Biochemist: How does a nanobody grip a surface where exposed strand backbone and hydrophobic side chains lie among charged groups? Our target is a bacterial gamma-butyrobetaine hydroxylase-like N-terminal domain-containing protein.

The target sequence is: MGTGAFPEPIEVRHERSARRLVVTWDDGHVSTFPLDYLRSWCPCASCQGHAPTARYLDLTGQELVHVEGVGNYALGLTWADGHSTGIFSFRLLRRLCPCEACGGEKRS

The starting nanobody is: EVQLVESGGGVVQPGRSLRLSCAASGFPFSIYTMHWVRQAPGKGLEWIGNIDRNGNTDYNPSLKSLVTISRDDSTNTLYLQMNSLRAEDTAIYYCARAVLLRGVGPSYLYPYWGKGTLVTVSS

A model of the two together, with the target as the first chain:
Amino acid sequence: MGTGAFPEPIEVRHERSARRLVVTWDDGHVSTFPLDYLRSWCPCASCQGHAPTARYLDLTGQELVHVEGVGNYALGLTWADGHSTGIFSFRLLRRLCPCEACGGEKRS
Amino acid sequence: EVQLVESGGGVVQPGRSLRLSCAASGFPFSIYTMHWVRQAPGKGLEWIGNIDRNGNTDYNPSLKSLVTISRDDSTNTLYLQMNSLRAEDTAIYYCARAVLLRGVGPSYLYPYWGKGTLVTVSS
């Protein structure tokens, strides 16, 4: 049983051949993110600009080269194209989870 | 409240063995990967190794032959066995709860550190 706080990751796995990032959360949930999907929802200012709502970028062929922790609340992802400014908070990652129960993020 | 309390440190002669313990509370110990890390005087942190929820271990290659990590989920206790101790093994030893990172390096994220226990290897 979790602590009552927002769920936190206990494992992050890069499945290179399947081109997925898999997050196991401390509430028992498992989120499986296709890499193109994550890259296409990159939240950084250069990817999103100043748009009033988040935009899906429709990027393909994405490969992940590095994962780091940011401020105990987020993952920083670095992509093979050199893009490294995407900071994916745990809240954002959970909102983006594409499983049937979570539904993923709307592409509007 | 998450608590990690290391014990078993002290002064030990070179060539001897020592077993450190880490008592954990405040979180579901059995589902987390646990780590040992050390810091020698005047140096940065050095990762020793980890043990995942299934008992699988991974070690810093430079230390692999000298250390063994184990866990007892019934007592929420993490252990570090160190053999053939040398003066360079003098350090503060910390246990840590952290996010296991796989596939992009044998590493961890977001460590919650214990208080540390000092091991001094001296004749």

Structural biologist: All structures and binding effects here are computed predictions, not measurements. Numbering runs sequentially along each chain, without an antibody scheme.

Biochemist: The first trial makes V104L and Y110F in CDR3. Val104 touches target His14 and Val67; Tyr110 touches target Gly69, Asn72 and Phe90 and hydrogen-bonds to Ala74's backbone. Is affinity gained or lost?

Structural biologist: Predicted affinity rises greatly, making this the reference, the best design so far, on which we build. Leu104 spans target His14 and Leu64 through Val67, while Phe110 has no lasting contact. Leucine's reach may explain the gain, but neither replacement is isolated.

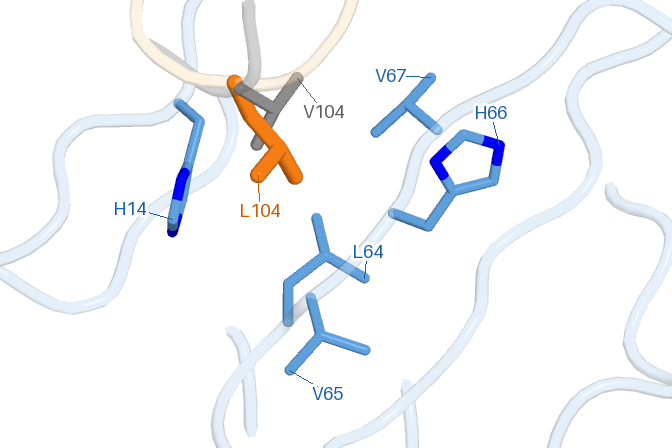
V104L, old side chain gray and new orange, beside target His14 and Leu64 through Val67 in blue. The close-ups each come from a single predicted structure, whose polar contacts are dashed; only those that persist from model to model count as bonds in the text.

Biochemist: Binder Leu101 touches target Val12 and Val67. Binder Arg102 salt-bridges target Glu11, lies against Arg13, and pairs backbones with Val12 and His14. Do L101F and R102E hold the target more firmly?

Structural biologist: No, far less firmly, by prediction. Phe101 adds target His14, and Glu102 keeps the backbone bonds but faces Glu11 with a like charge. Repulsion is plausible, though phenylalanine may contribute.

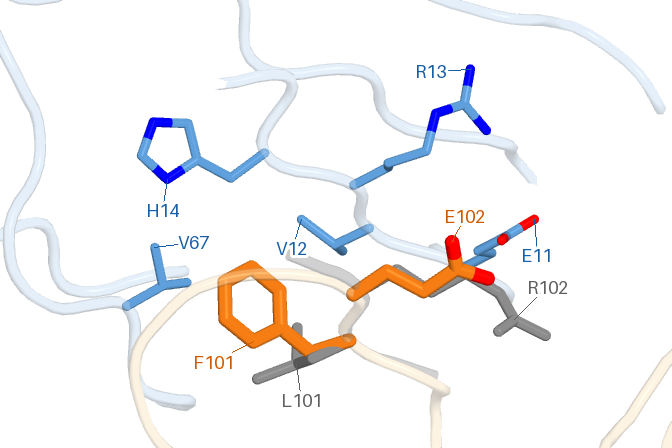
L101F and R102E near target Glu11 through His14 and Val67.

Biochemist: CDR3's Tyr112 hydrogen-bonds to target Glu8 and touches Asn72. If we make Y112V, with R102H at the Glu11 salt bridge, do we lose affinity?

Structural biologist: Yes, computed affinity falls. His102 offers target Glu11 a hydrogen bond instead, and Val112 only grazes Asn72. Either diminished interaction could matter.

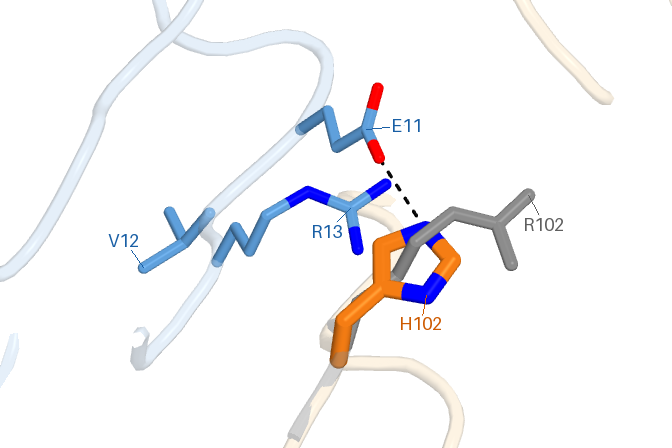
R102H beside target Glu11, Val12 and Arg13.

Biochemist: CDR3's Arg97 salt-bridges target Glu8. Does R97K, with L101T at the contact with the target's two valines, strengthen binding?

Structural biologist: No, modelled binding gets much weaker. Lys97 keeps the bridge, while Thr101 just brushes target Val12. Lost hydrophobic packing may hurt, but this trial cannot separate the replacements.

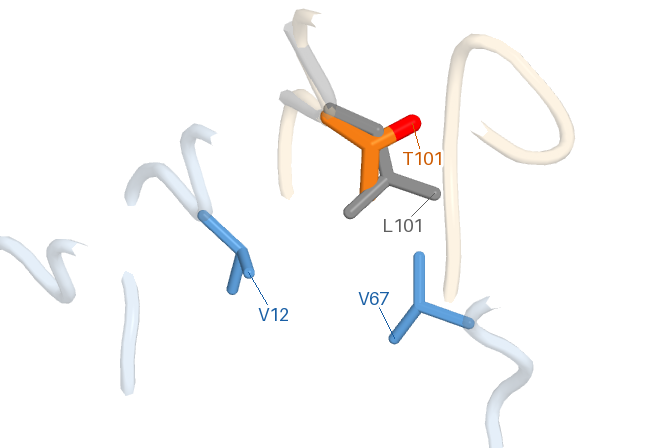
L101T beside target Val12 and Val67.

Biochemist: Would R97K alone, opposite target Glu8, bind less well than the reference?

Structural biologist: Yes, far less well in the prediction. The bridge persists, but neighbouring contacts shift, and binder Tyr112 loses its hydrogen bond to Glu8. Charge alone seems insufficient; arginine's broad guanidinium group may organize this corner.

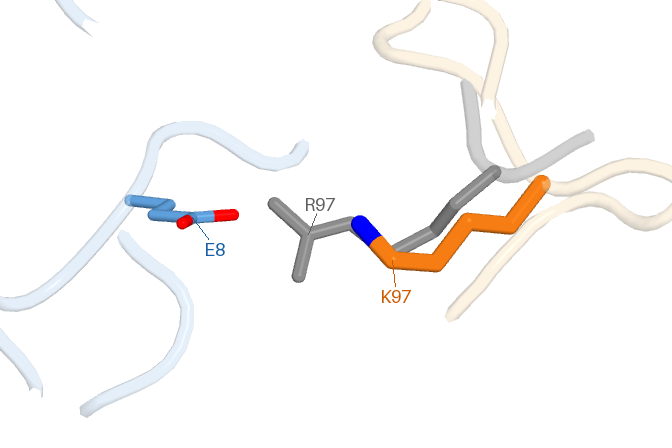
R97K opposite target Glu8.

Biochemist: I need something at least as good as the reference. CDR3's Pro106 skims target Val67, and Tyr112 meets target Glu8 and Asn72. Do P106L and Y112G clear that bar?

Structural biologist: No, they are predicted to fall far short. Neither new residue keeps a target contact. Losing tyrosine's ring and hydroxyl could be costly, as could loosening the loop.

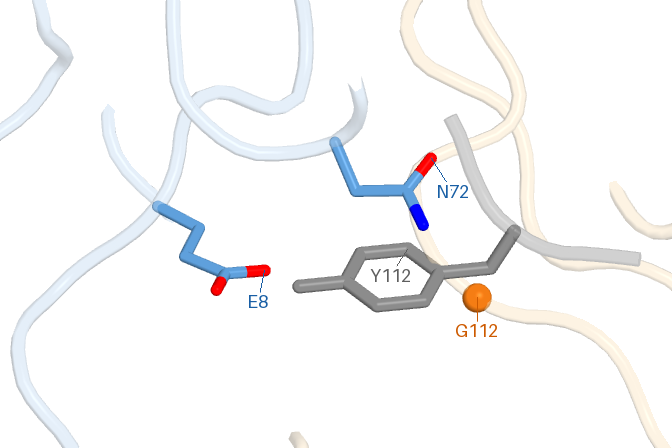
Y112G near target Glu8 and Asn72.

Biochemist: CDR1's Tyr32 rests against target Ile10 and Asp26, hydrogen-bonding to the latter. Does Y32F, with Y112T at the Glu8 contact, gain or lose affinity?

Structural biologist: It loses heavily, as modelled. Phe32 keeps the packing without the hydrogen bond, and Thr112 hardly reaches target Glu8. Both tyrosines' bonds to carboxylates disappear, so both replacements are suspects.

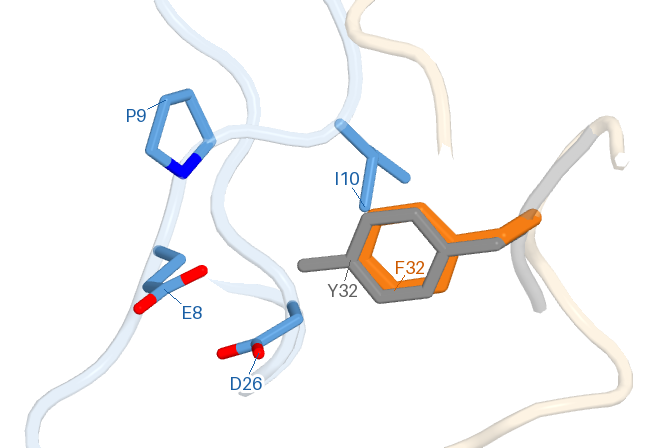
Y32F beside target Glu8, Pro9, Ile10 and Asp26.

Biochemist: Does R102W alone, replacing target Glu11's salt-bridge partner, leave the target bound more firmly?

Structural biologist: No, the expected grip is far weaker. No reliable binding geometry emerges, so contacts cannot explain it. A bulky, neutral ring presumably suits this charged spot poorly.

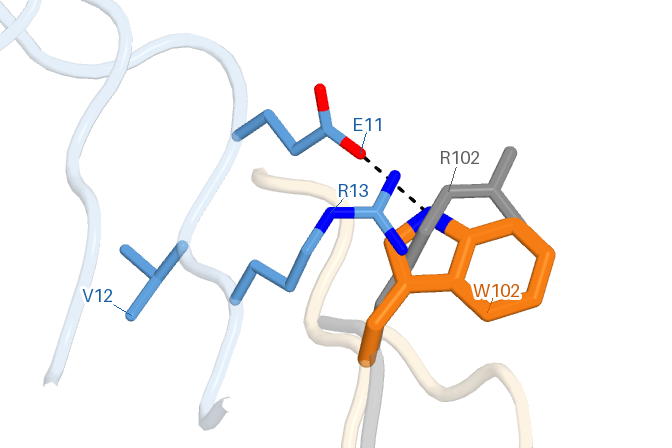
R102W with target Glu11, Val12 and Arg13.

Biochemist: CDR3's Leu100 pairs backbones with target Ile10 and Val12 and touches Glu11. If we make L100V, do we lose affinity?

Structural biologist: No, we gain predicted affinity, and this becomes the reference. Val100 makes the same contacts, so they don't explain it. Perhaps its beta-branched side chain favors the extended shape needed for strand pairing.

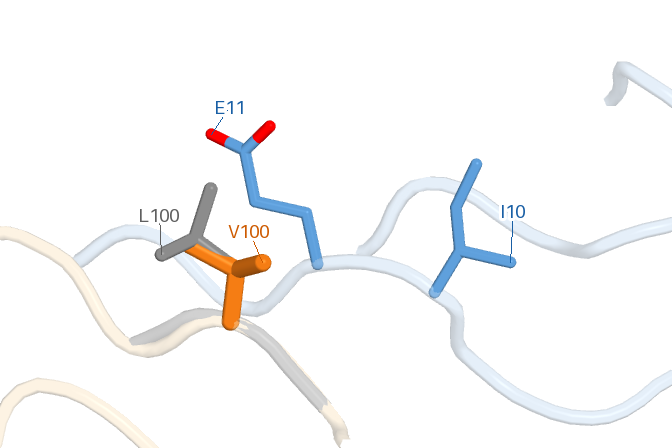
L100V beside target Ile10 and Glu11.

Biochemist: Does Y32R, replacing the tyrosine against target Ile10 and Asp26, strengthen binding?

Structural biologist: No, computed binding weakens sharply. Arg32 touches target Ile10, salt-bridges Asp26 and bonds to Pro9's backbone, but binder Pro28 and Gly103 lose contacts. A new charge pair apparently cannot replace tyrosine's fit.

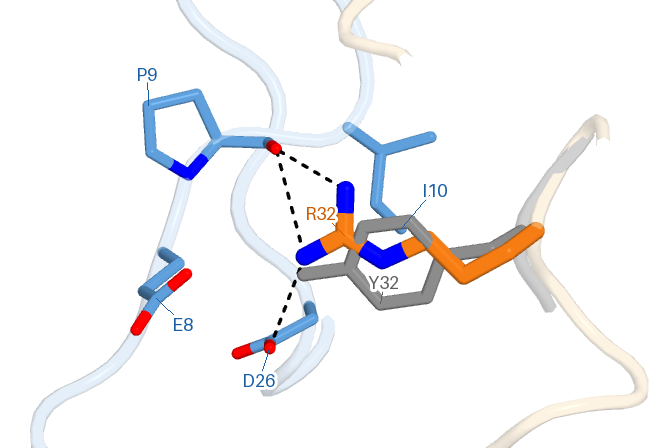
Y32R near target Glu8, Pro9, Ile10 and Asp26.

Biochemist: CDR3's Gly103 hydrogen-bonds through its backbone to target His14. Would G103V, with Y32T at that same tyrosine, bind less well?

Structural biologist: Yes, far less well, by prediction. Val103 touches target His14 and Val67 and bonds to Arg16. Thr32 makes no stable contact, and binder Arg97 switches from target Glu8 to Asp26. Removing the ring may unsettle this region, though valine's share is unknown.

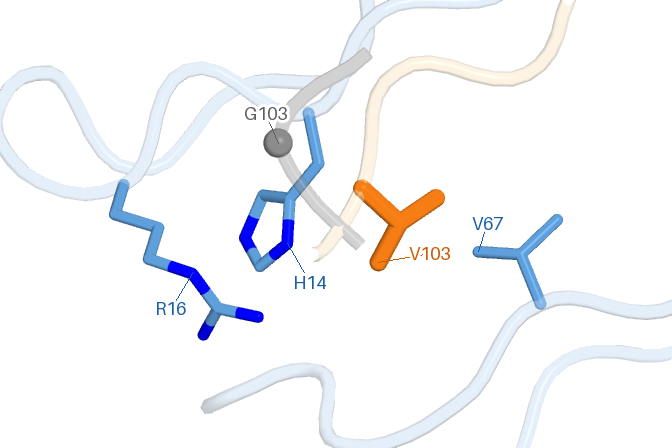
G103V beside target His14, Arg16 and Val67.

Biochemist: CDR1's Ile31 touches target Ile10 and Asp26. Is I31L, with G103F at the His14 contact, at least as good as the reference?

Structural biologist: Yes, predicted binding roughly matches, though the reference stays. Leu31 keeps both contacts. Phe103 covers target His14 and Leu64 through Val67, while binder Leu104 gives up His14 and Leu64, suggesting that the neighbours compete for one patch.

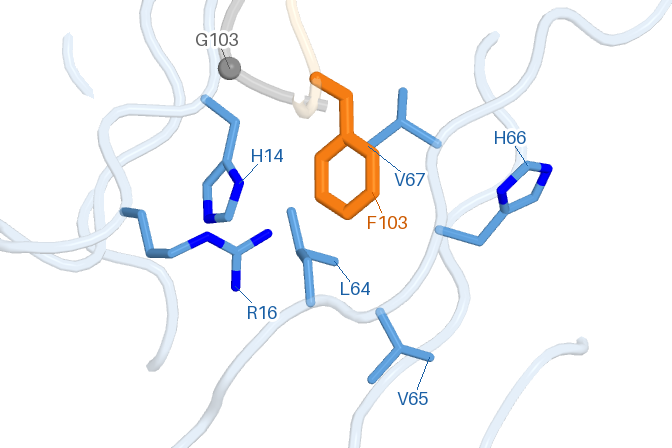
G103F near target His14, Arg16 and Leu64 through Val67.

Biochemist: In CDR3, Val99 touches target Pro9 and Glu11, and Leu109 touches target Glu68 and Gly69. Do V99I and L109H lose or gain affinity?

Structural biologist: They gain modelled affinity, and both enter the reference. Ile99 retains target Pro9; His109 meets target Gly69 and Val70 and hydrogen-bonds to Gly71's backbone. That bond may help, but the credit cannot be divided.

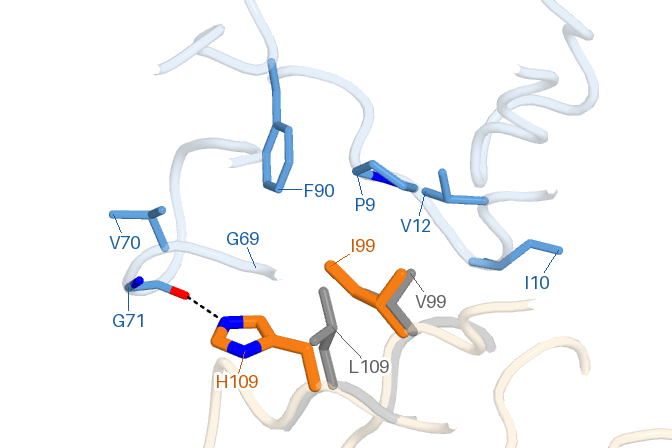
V99I and L109H with target Pro9, Gly69, Val70 and Gly71.

Biochemist: CDR2's Arg53 grazes target Ile10. Does R53I, with R97N at the Glu8 salt bridge, give a firmer hold?

Structural biologist: No, a far weaker one is predicted, with no trustworthy arrangement of the complex. Short, neutral asparagine cannot form that bridge, a plausible cause, although Ile53 may also matter.

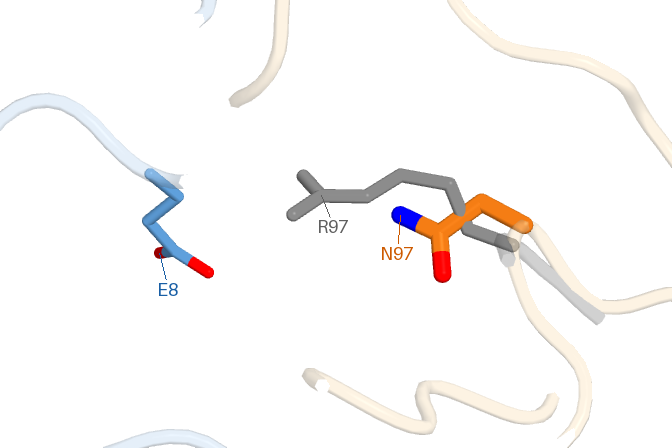
R97N near target Glu8, with the variant laid onto the reference's pose.

Biochemist: Binder Ile99 touches target Pro9, and Leu104 covers target His14 and Leu64 through Val67. If we make I99V and L104G, do we lose affinity?

Structural biologist: Yes, expected affinity falls. Val99 still reaches Pro9, whereas Gly104 leaves its patch. Lost packing seems the likelier cause, though neither replacement is isolated.

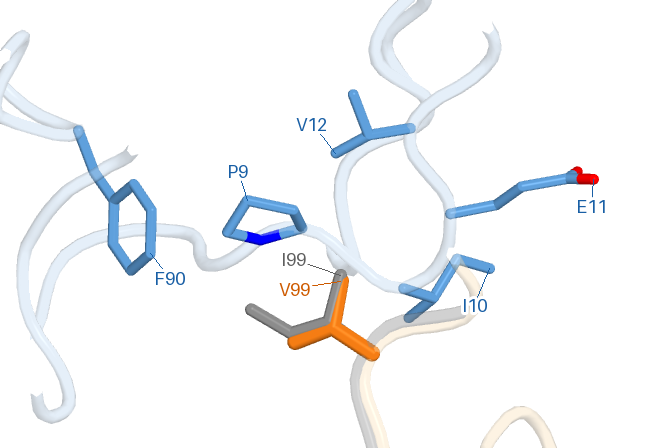
I99V near target Pro9 through Val12 and Phe90.

Biochemist: In CDR1, Phe27 has no lasting target contact, and Pro28 rests on target Asp26. Do F27Y and P28K strengthen binding?

Structural biologist: No, computed binding stays about the same, and the reference stands. Tyr27 remains off the interface and Lys28 only brushes Asp26, suggesting a tolerant edge.

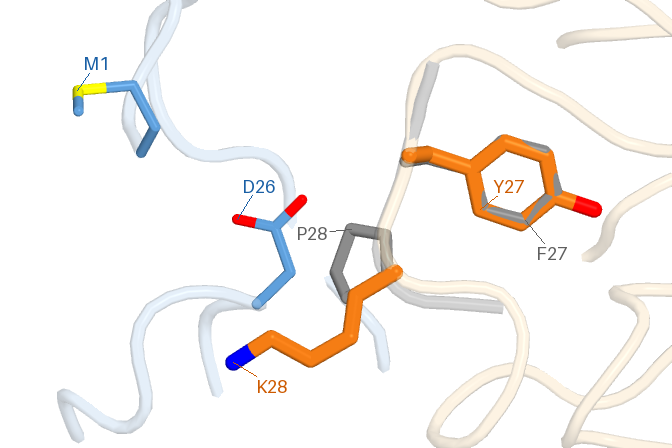
F27Y and P28K near target Met1 and Asp26.

Biochemist: Which design ranks highest overall?

Structural biologist: The one carrying V99I, L100V, V104L, L109H and Y110F. It is predicted to bind far better than the start, with a confidently modelled interface.

Its sequence is: EVQLVESGGGVVQPGRSLRLSCAASGFPFSIYTMHWVRQAPGKGLEWIGNIDRNGNTDYNPSLKSLVTISRDDSTNTLYLQMNSLRAEDTAIYYCARAIVLRGLGPSYHFPYWGKGTLVTVSS

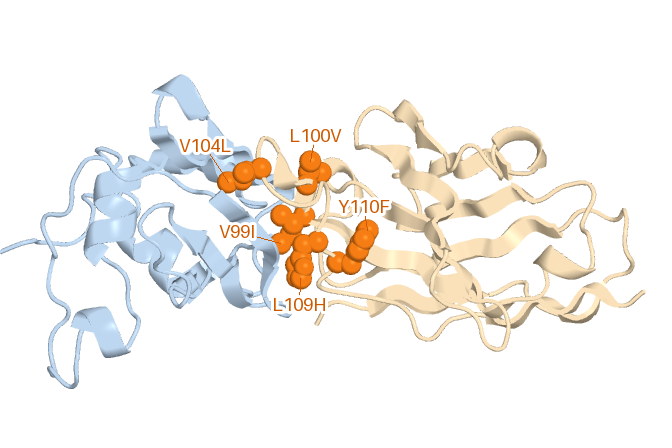
The final complex, target pale blue and binder pale orange, with side chains differing from the start as orange spheres.

Biochemist: What does this target want from a binder?

Structural biologist: The predictions favor a CDR3 that pairs backbones with target Ile10, Val12 and His14, with valine at binder position 100 and aliphatic side chains at 99 and 101. They favor binder Arg97 and Arg102 opposite target Glu8 and Glu11, and binder Tyr32 and Tyr112 hydrogen-bonding to target Asp26 and Glu8. Binder Leu104 supplies broad packing and His109 a bond to the target's backbone, though the evidence for 99, 101, 104, 109 and 112 comes from paired replacements.

They argue against replacing either arginine, even with lysine at 97, exchanging those two tyrosines, or stripping the side chain at 104. Added contacts seem to offer little when they displace a neighbour's.